A binder for this bacterial DUF7710 domain-containing protein has to satisfy several kinds of chemistry at once. The site offers aromatic rings to pack against, backbone groups that can hydrogen-bond, and both acidic and basic side chains. The structures and binding outcomes described here are predicted by computer, not measured.

Target sequence: MPSIHNPDSIWVFHGEAAQFSGGLFSTKVNAEDWITRHQLTGILTRYPLDTGVYDWAIDRQYFQPRKEYQRSPRFIGRFTSASQEHEHYVNGKREGDSDEFSTETGNDVSDQ

Starting minibinder: DIIDNILRAARGLLRRAKRAPGQEELIKQLKEAIKLIEKVKDDKENLKIQGFYYYDDDKGKNVFVIELEYKGKEYEWFLYIPQ

In silico complex, binder last:
Amino acid sequence: MPSIHNPDSIWVFHGEAAQFSGGLFSTKVNAEDWITRHQLTGILTRYPLDTGVYDWAIDRQYFQPRKEYQRSPRFIGRFTSASQEHEHYVNGKREGDSDEFSTETGNDVSDQ
Amino acid sequence: DIIDNILRAARGLLRRAKRAPGQEELIKQLKEAIKLIEKVKDDKENLKIQGFYYYDDDKGKNVFVIELEYKGKEYEWFLYIPQ
């Protein structure tokens, strides 16, 4: 069946220390299934569609260019915002839910 | 929430730094940044995020940058990511 909804974002997986992304997914669930199946280590990040991350960060006031080099093509093309929604994985398991005997509801020991 | 994402990114890098040899200074600076952000995160009226990003510096090193202002004082961390 054709989908009548266009996603406004996509989930991108980068293996730890990899230069290139290893997969793009329309849903977080599909990405997590793939990460789990292959026991992958890396970061799954939500990217806006049709908007570059540099422009996205400026539009949301998460970044303000203040130096000349921050407006250069080299900087813009290599910029990645760290404020995007994301999840860390180690060997297929979400990091930060590290209470290993809990299934998916792990304790957030850093939150008060 | 933007602050939650920032903390998640910083904590992720901290865990990565703890797994790598010789990263004592990176660990120290990450702990300092996380501690400050956790202390001030609920005082949103006085907190401005000026930059939270990764980039490659002019020597090709990957840098994690945290730039914020709290009660008129600016804080910056330039944190080199282990390879």

The binder meets the target mainly through its first helix and first strand. Each candidate edits the best design so far and is compared with it. Edited positions always belong to the binder.

## Candidate 1

G12, in the first helix, only grazes target H88. Q50, in the first strand, hydrogen-bonds through its backbone to target Q64 and R66. What follows from G to S at position 12 with Q to I at position 50?

Result: The candidate is inferior by the score, and the model cannot place it reliably on the target. This pair alone does not show which edit is responsible.

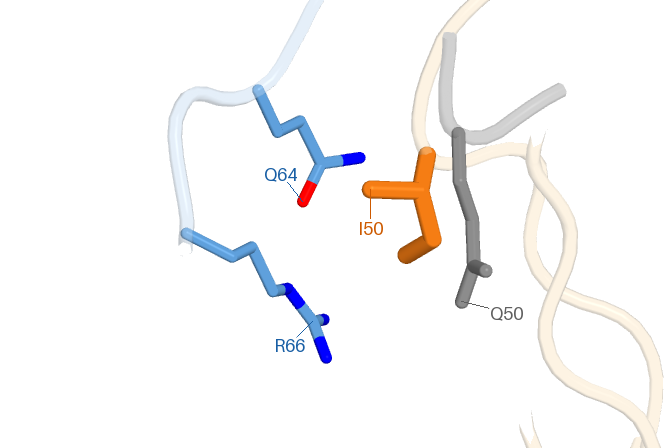
Q to I at position 50 near target Q64 and R66, with the old side chain gray, the new one orange and target residues blue. Dashes in these pictures mark polar contacts in a single prediction; the text counts only contacts that most of the models share.

## Candidate 2

Helix residue R16 rests against target E16, and strand residue Y55 against target F75. How do R to L at position 16 and Y to F at position 55 fare?

Result: By the score this pair is inferior, with no dependable bound arrangement. It removes a positive charge beside an acid and also a hydroxyl group, and either loss might matter.

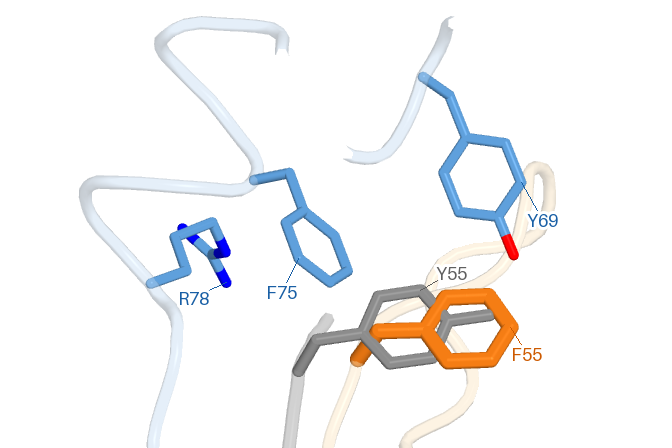
Y to F at position 55, with target Y69, F75 and R78.

## Candidate 3

A9 hydrogen-bonds through its backbone to target H86, while E38, in the second helix, makes no lasting contact. What about A to D at position 9 with E to R at position 38?

Result: The score is essentially unchanged, so neither edit is kept. D9 also hydrogen-bonds to H86, and R38 still has no steady partner. Binder Q50 and E76 gain polar contacts with target R66, while binder I2 and N5 lose theirs with target S83. These changes may cancel.

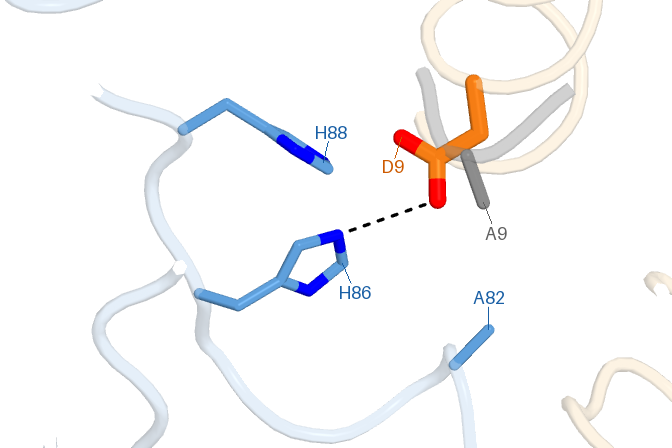
A to D at position 9, with target A82, H86 and H88.

## Candidate 4

R11 lies in the first helix without a regular target partner. Does reversing its charge, R to E at position 11, matter?

Result: The candidate is level by the score and is set aside. E11 finds no partner either, which probably explains the indifference to charge.

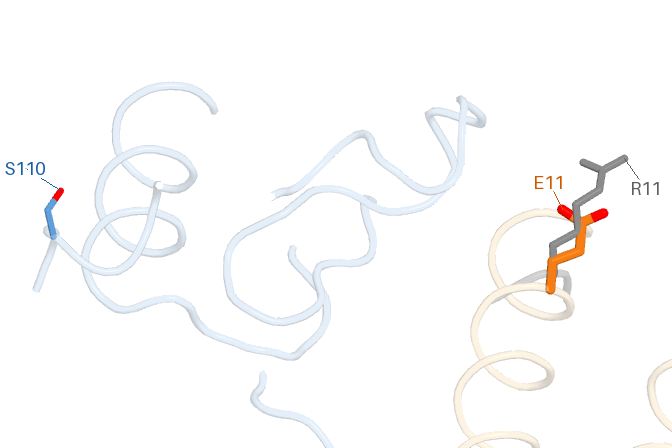
R to E at position 11, with target S110.

## Candidate 5

One turn along the helix, R15 packs against target E95 and forms a salt bridge with it. What does R to Y at position 15 do?

Result: Tyrosine is inferior by the score, leaving the binder's placement uncertain. A rigid, neutral ring probably meets this acid less well than a flexible polar side chain does.

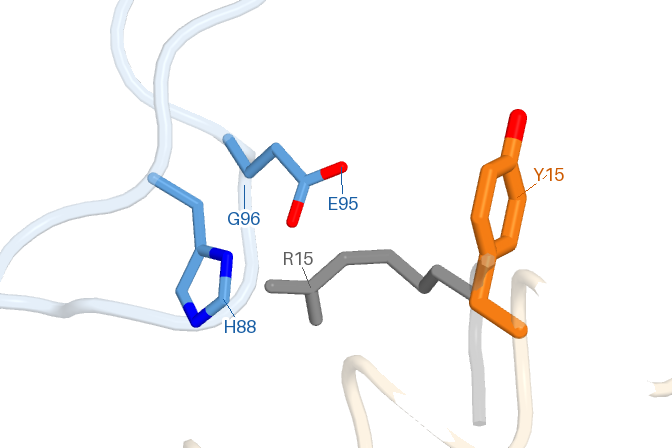
R to Y at position 15, with target H88, E95 and G96.

## Candidate 6

Strand residue D56 forms a salt bridge with target R78, and D57, in the following loop, brushes target R74. What happens with D to Y at position 56 and D to S at position 57?

Result: The score hardly moves, and both aspartates stay. Y56 lies against R78 and hydrogen-bonds to it through the backbone, perhaps making up for the salt bridge. S57 only skims R78.

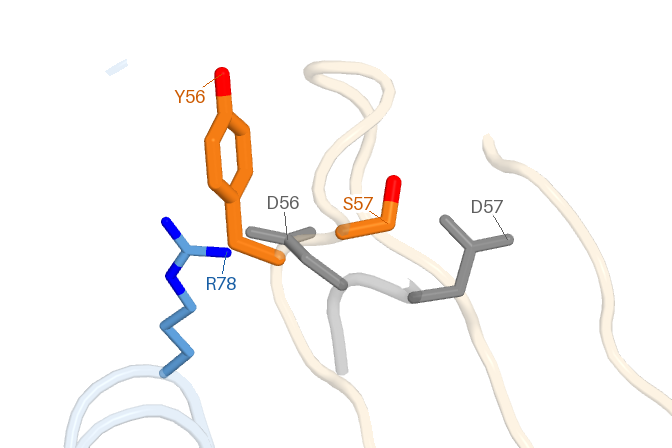
D to Y at position 56 and D to S at position 57, with target R78.

## Candidate 7

R15 still pairs with target E95. How does a smaller ring, R to H at position 15, compare?

Result: Histidine too is inferior by the score and yields no trustworthy complex. Short, rigid and mostly uncharged, it may struggle to present a hydrogen-bond donor to E95.

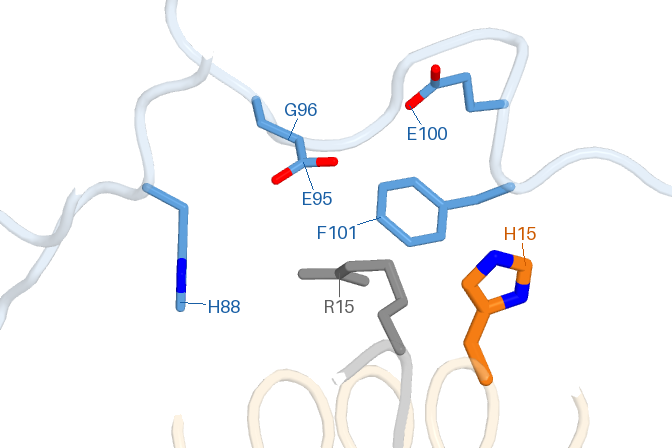
R to H at position 15, with target H88, E95, G96, E100 and F101.

## Candidate 8

Strand residue F52 packs against target A82, and their backbones hydrogen-bond. What is the effect of F to L at position 52?

Result: The two designs are comparable by the score, so F52 remains. L52 preserves both interactions and also touches target S83. In this arrangement, a nonaromatic hydrophobic side chain seems sufficient.

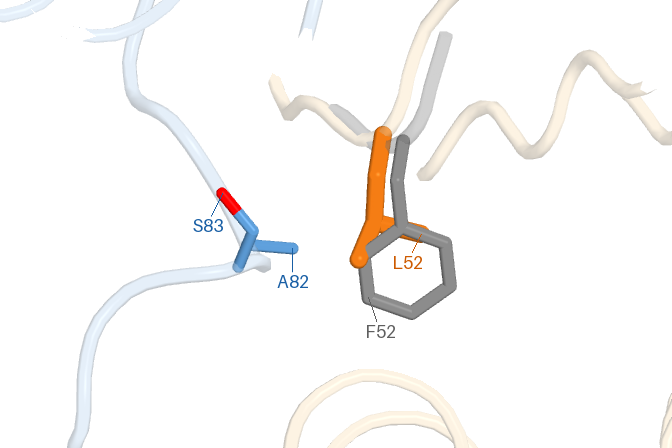
F to L at position 52, with target A82 and S83.

## Candidate 9

Helix residue R8 lies across target H86 and H88, with a backbone hydrogen bond to H88. What comes of R to A at position 8?

Result: The score marks alanine as inferior, and no clear docking emerges. A methyl group probably cannot replace the long side chain's contact with the histidines.

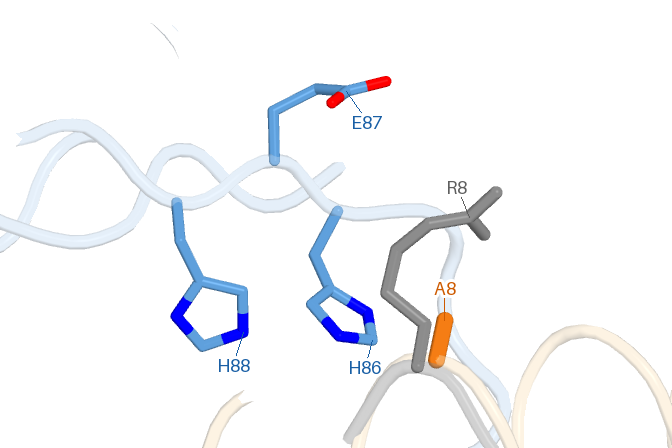
R to A at position 8, with target H86, E87 and H88.

## Candidate 10

G12 has no side chain and scarcely reaches target H88. How does G to H at position 12 turn out?

Result: It ties by the score and is not kept. H12 packs against H88 and hydrogen-bonds to target E95, so there appears to be room here. However, binder R8 loses its backbone bond to H88 and binder R19 its salt bridge to target E16, which may offset the gain.

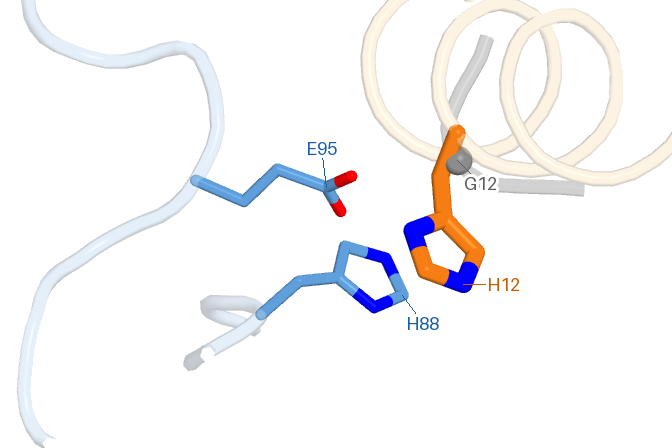
G to H at position 12, with target H88 and E95.

## Candidate 11

Binder R16 sits against target E16. What does R to V at position 16 do?

Result: This candidate is inferior by the score, without a credible bound structure. Valine offers the acid no polar partner, and its branched shape suits helices poorly. Candidate 2 also put a hydrophobic residue here, suggesting that the lost arginine matters in both.

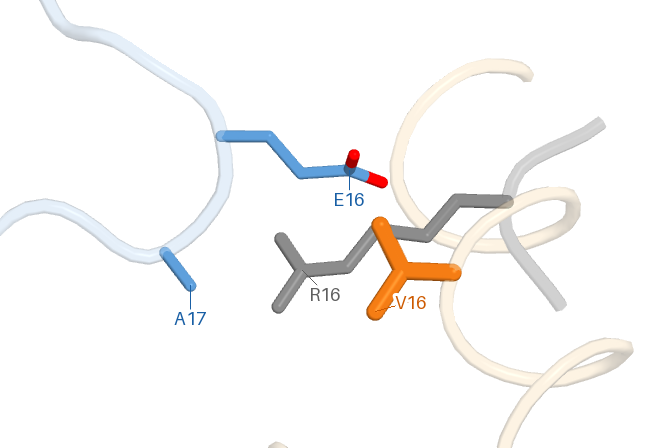
R to V at position 16, with target E16 and A17.

## Candidate 12

Farther along the helix, R19 forms salt bridges with target E16 and E95. How does R to Y at position 19 fare?

Result: By the score, tyrosine is inferior, and the model settles on no convincing placement. A neutral phenol is probably a weak substitute for a positive charge between acids.

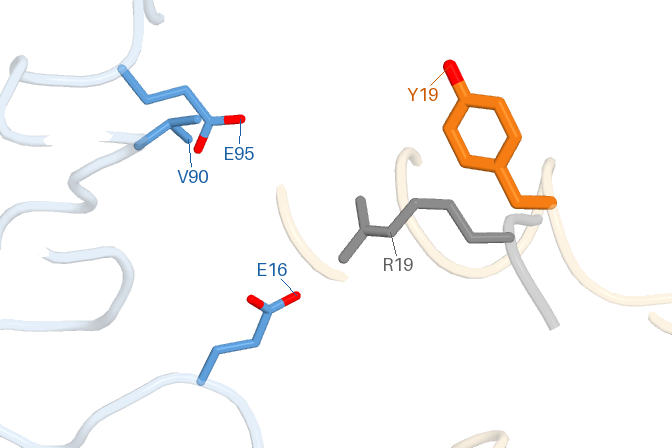
R to Y at position 19, with target E16, V90 and E95.

## Candidate 13

R15 is paired with target E95, while strand residue G51 lightly touches target Y62 and F63. What follows from R to N at position 15 with G to L at position 51?

Result: The score is about the same, and the edits are dropped. N15 packs against E95 and hydrogen-bonds to it, so a charge is not essential in this combination. The binder shifts: L51 packs against target A82 and takes over F52's backbone bond to it, while binder Q50 and F52 move against F63. One edit could be masking the other's effect.

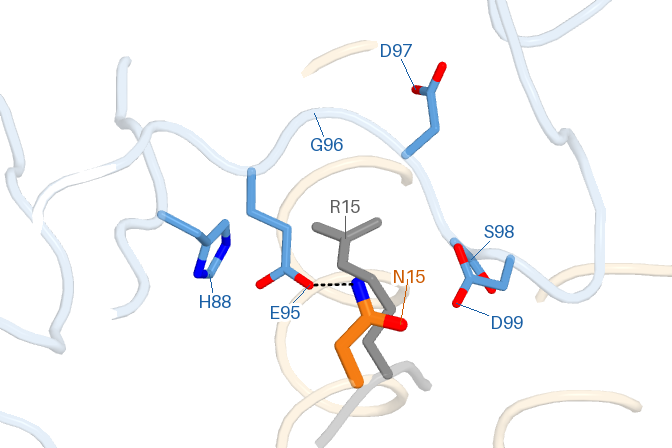
R to N at position 15, with target H88, E95, G96, D97, S98 and D99.

## Candidate 14

Q50 uses its backbone to hold target Q64 and R66. What does Q to I at position 50 do alone?

Result: It is neutral by the score and is not kept. I50 retains the backbone pairing with Q64, which needs no particular side chain, and packs against R66. Candidate 1's setback therefore probably comes from S12 or the combination, though the contacts do not explain why serine would hurt when histidine does not.

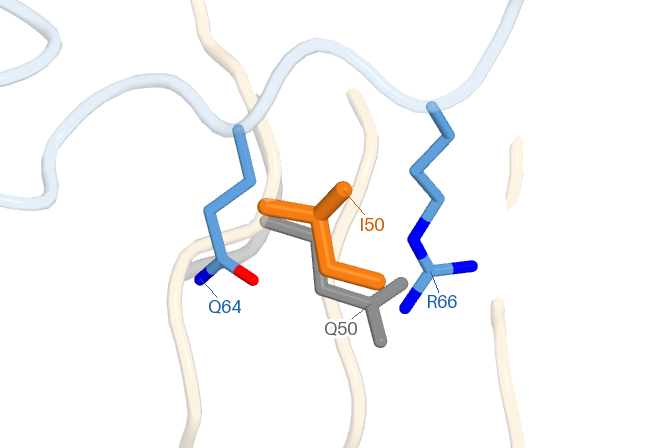
Q to I at position 50, with target Q64 and R66.

## Candidate 15

Strand residue Y53 packs among target F63, F75 and F79 and hydrogen-bonds to target Q70. What happens with Y to H at position 53?

Result: The candidate is far superior by the score and becomes the best design so far. The binder shifts, and H53 pairs backbones with target T80, makes a further hydrogen bond to it and packs against target A82. Binder I6 also reaches A82, and Q50 leans on F63. Backbone pairings of binder Q50 with target Q64 and binder F52 with A82 disappear, as does R8's packing against target H88.

The strand appears to slide by one residue. The smaller, more polar histidine probably favors this alignment, freeing the aromatic patch for neighboring F52.

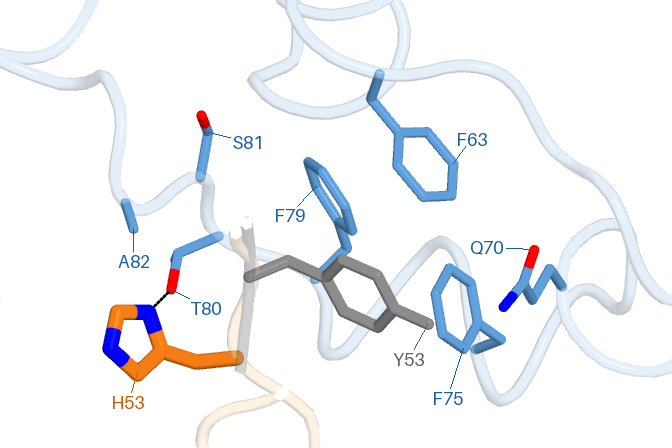
Y to H at position 53, with target F63, Q70, F75, F79, T80, S81 and A82.

## Candidate 16

In the design carrying H53, helix residue I2 packs against target Y62 and S83. R8 now lies against target H86 and forms a salt bridge with target E87. What about I to H at position 2 with R to K at position 8?

Result: This pair is superior by the score, and both edits are carried forward. H2 keeps the packing and adds a hydrogen bond to S83. K8 keeps arginine's contacts, adds a hydrogen bond to the backbone of H86 and bonds through its own backbone to target H88. The added bonds plausibly help, but neither edit can be credited alone.

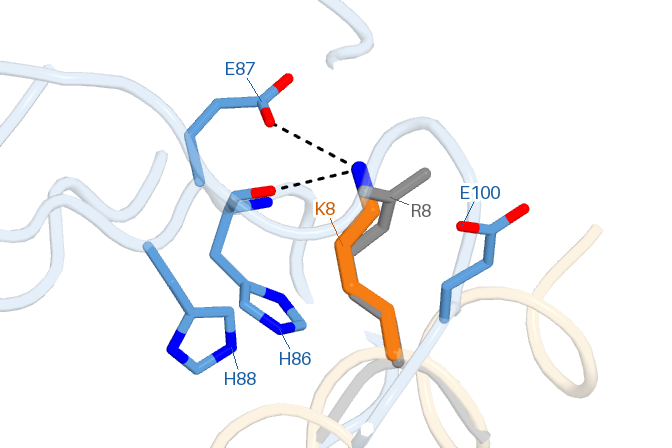
R to K at position 8, with target H86, E87, H88 and E100.

## Candidate 17

F52 now sits among target F63, F75 and F79, and loop residue D57 forms salt bridges with target R74 and R78. How do F to V at position 52 and D to S at position 57 fare?

Result: They are inferior by the score and are discarded. V52 touches the same rings but may fill the space less well, and S57 replaces the salt bridges with hydrogen bonds. Binder Y54 gains packing against R78, while H53 loses a hydrogen bond to target T80. Either edit could be responsible. The tolerance seen at these positions in candidates 6 and 8 belongs to the earlier alignment, where both had different roles.

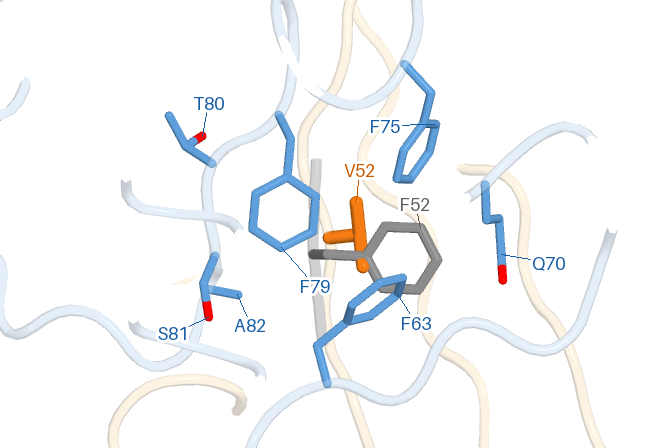
F to V at position 52, with target F63, Q70, F75, F79, T80, S81 and A82.

## What this target wants

The best design overall is candidate 16, which carries H2, K8 and H53. It is far superior to the start by the score, and its interface is predicted with confidence.

Final sequence: DHIDNILKAARGLLRRAKRAPGQEELIKQLKEAIKLIEKVKDDKENLKIQGFHYYDDDKGKNVFVIELEYKGKEYEWFLYIPQ

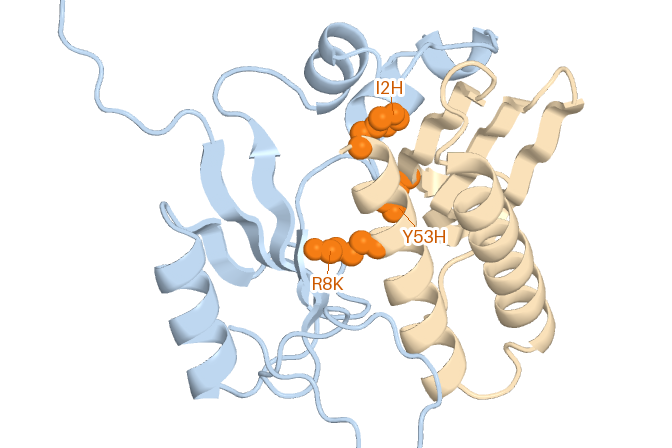
The final complex, with the target pale blue, the binder pale orange and side chains that differ from the start as orange spheres.

The predictions favor a binder strand whose positions 51 and 53 pair with the backbone of target A82 and T80. Histidine at 53 gives the clearest gain. In that alignment, binder F52 occupies the patch of target F63, F75 and F79, and binder D57 meets target R74 and R78. A large hydrophobic residue at 52 and an acid at 57 are best retained, although their contributions are not separated.

Along the helix, the predictions favor histidine at 2, beside target Y62 and S83, together with a long basic residue at 8, beside target H86 and E87. They also favor arginines at 15, 16 and 19, facing target E95 and E16, though asparagine at 15 is tolerated alongside L51. The choices to avoid, judging from the starting alignment, are alanine at 8, tyrosine or histidine at 15, aliphatic residues at 16 and tyrosine at 19.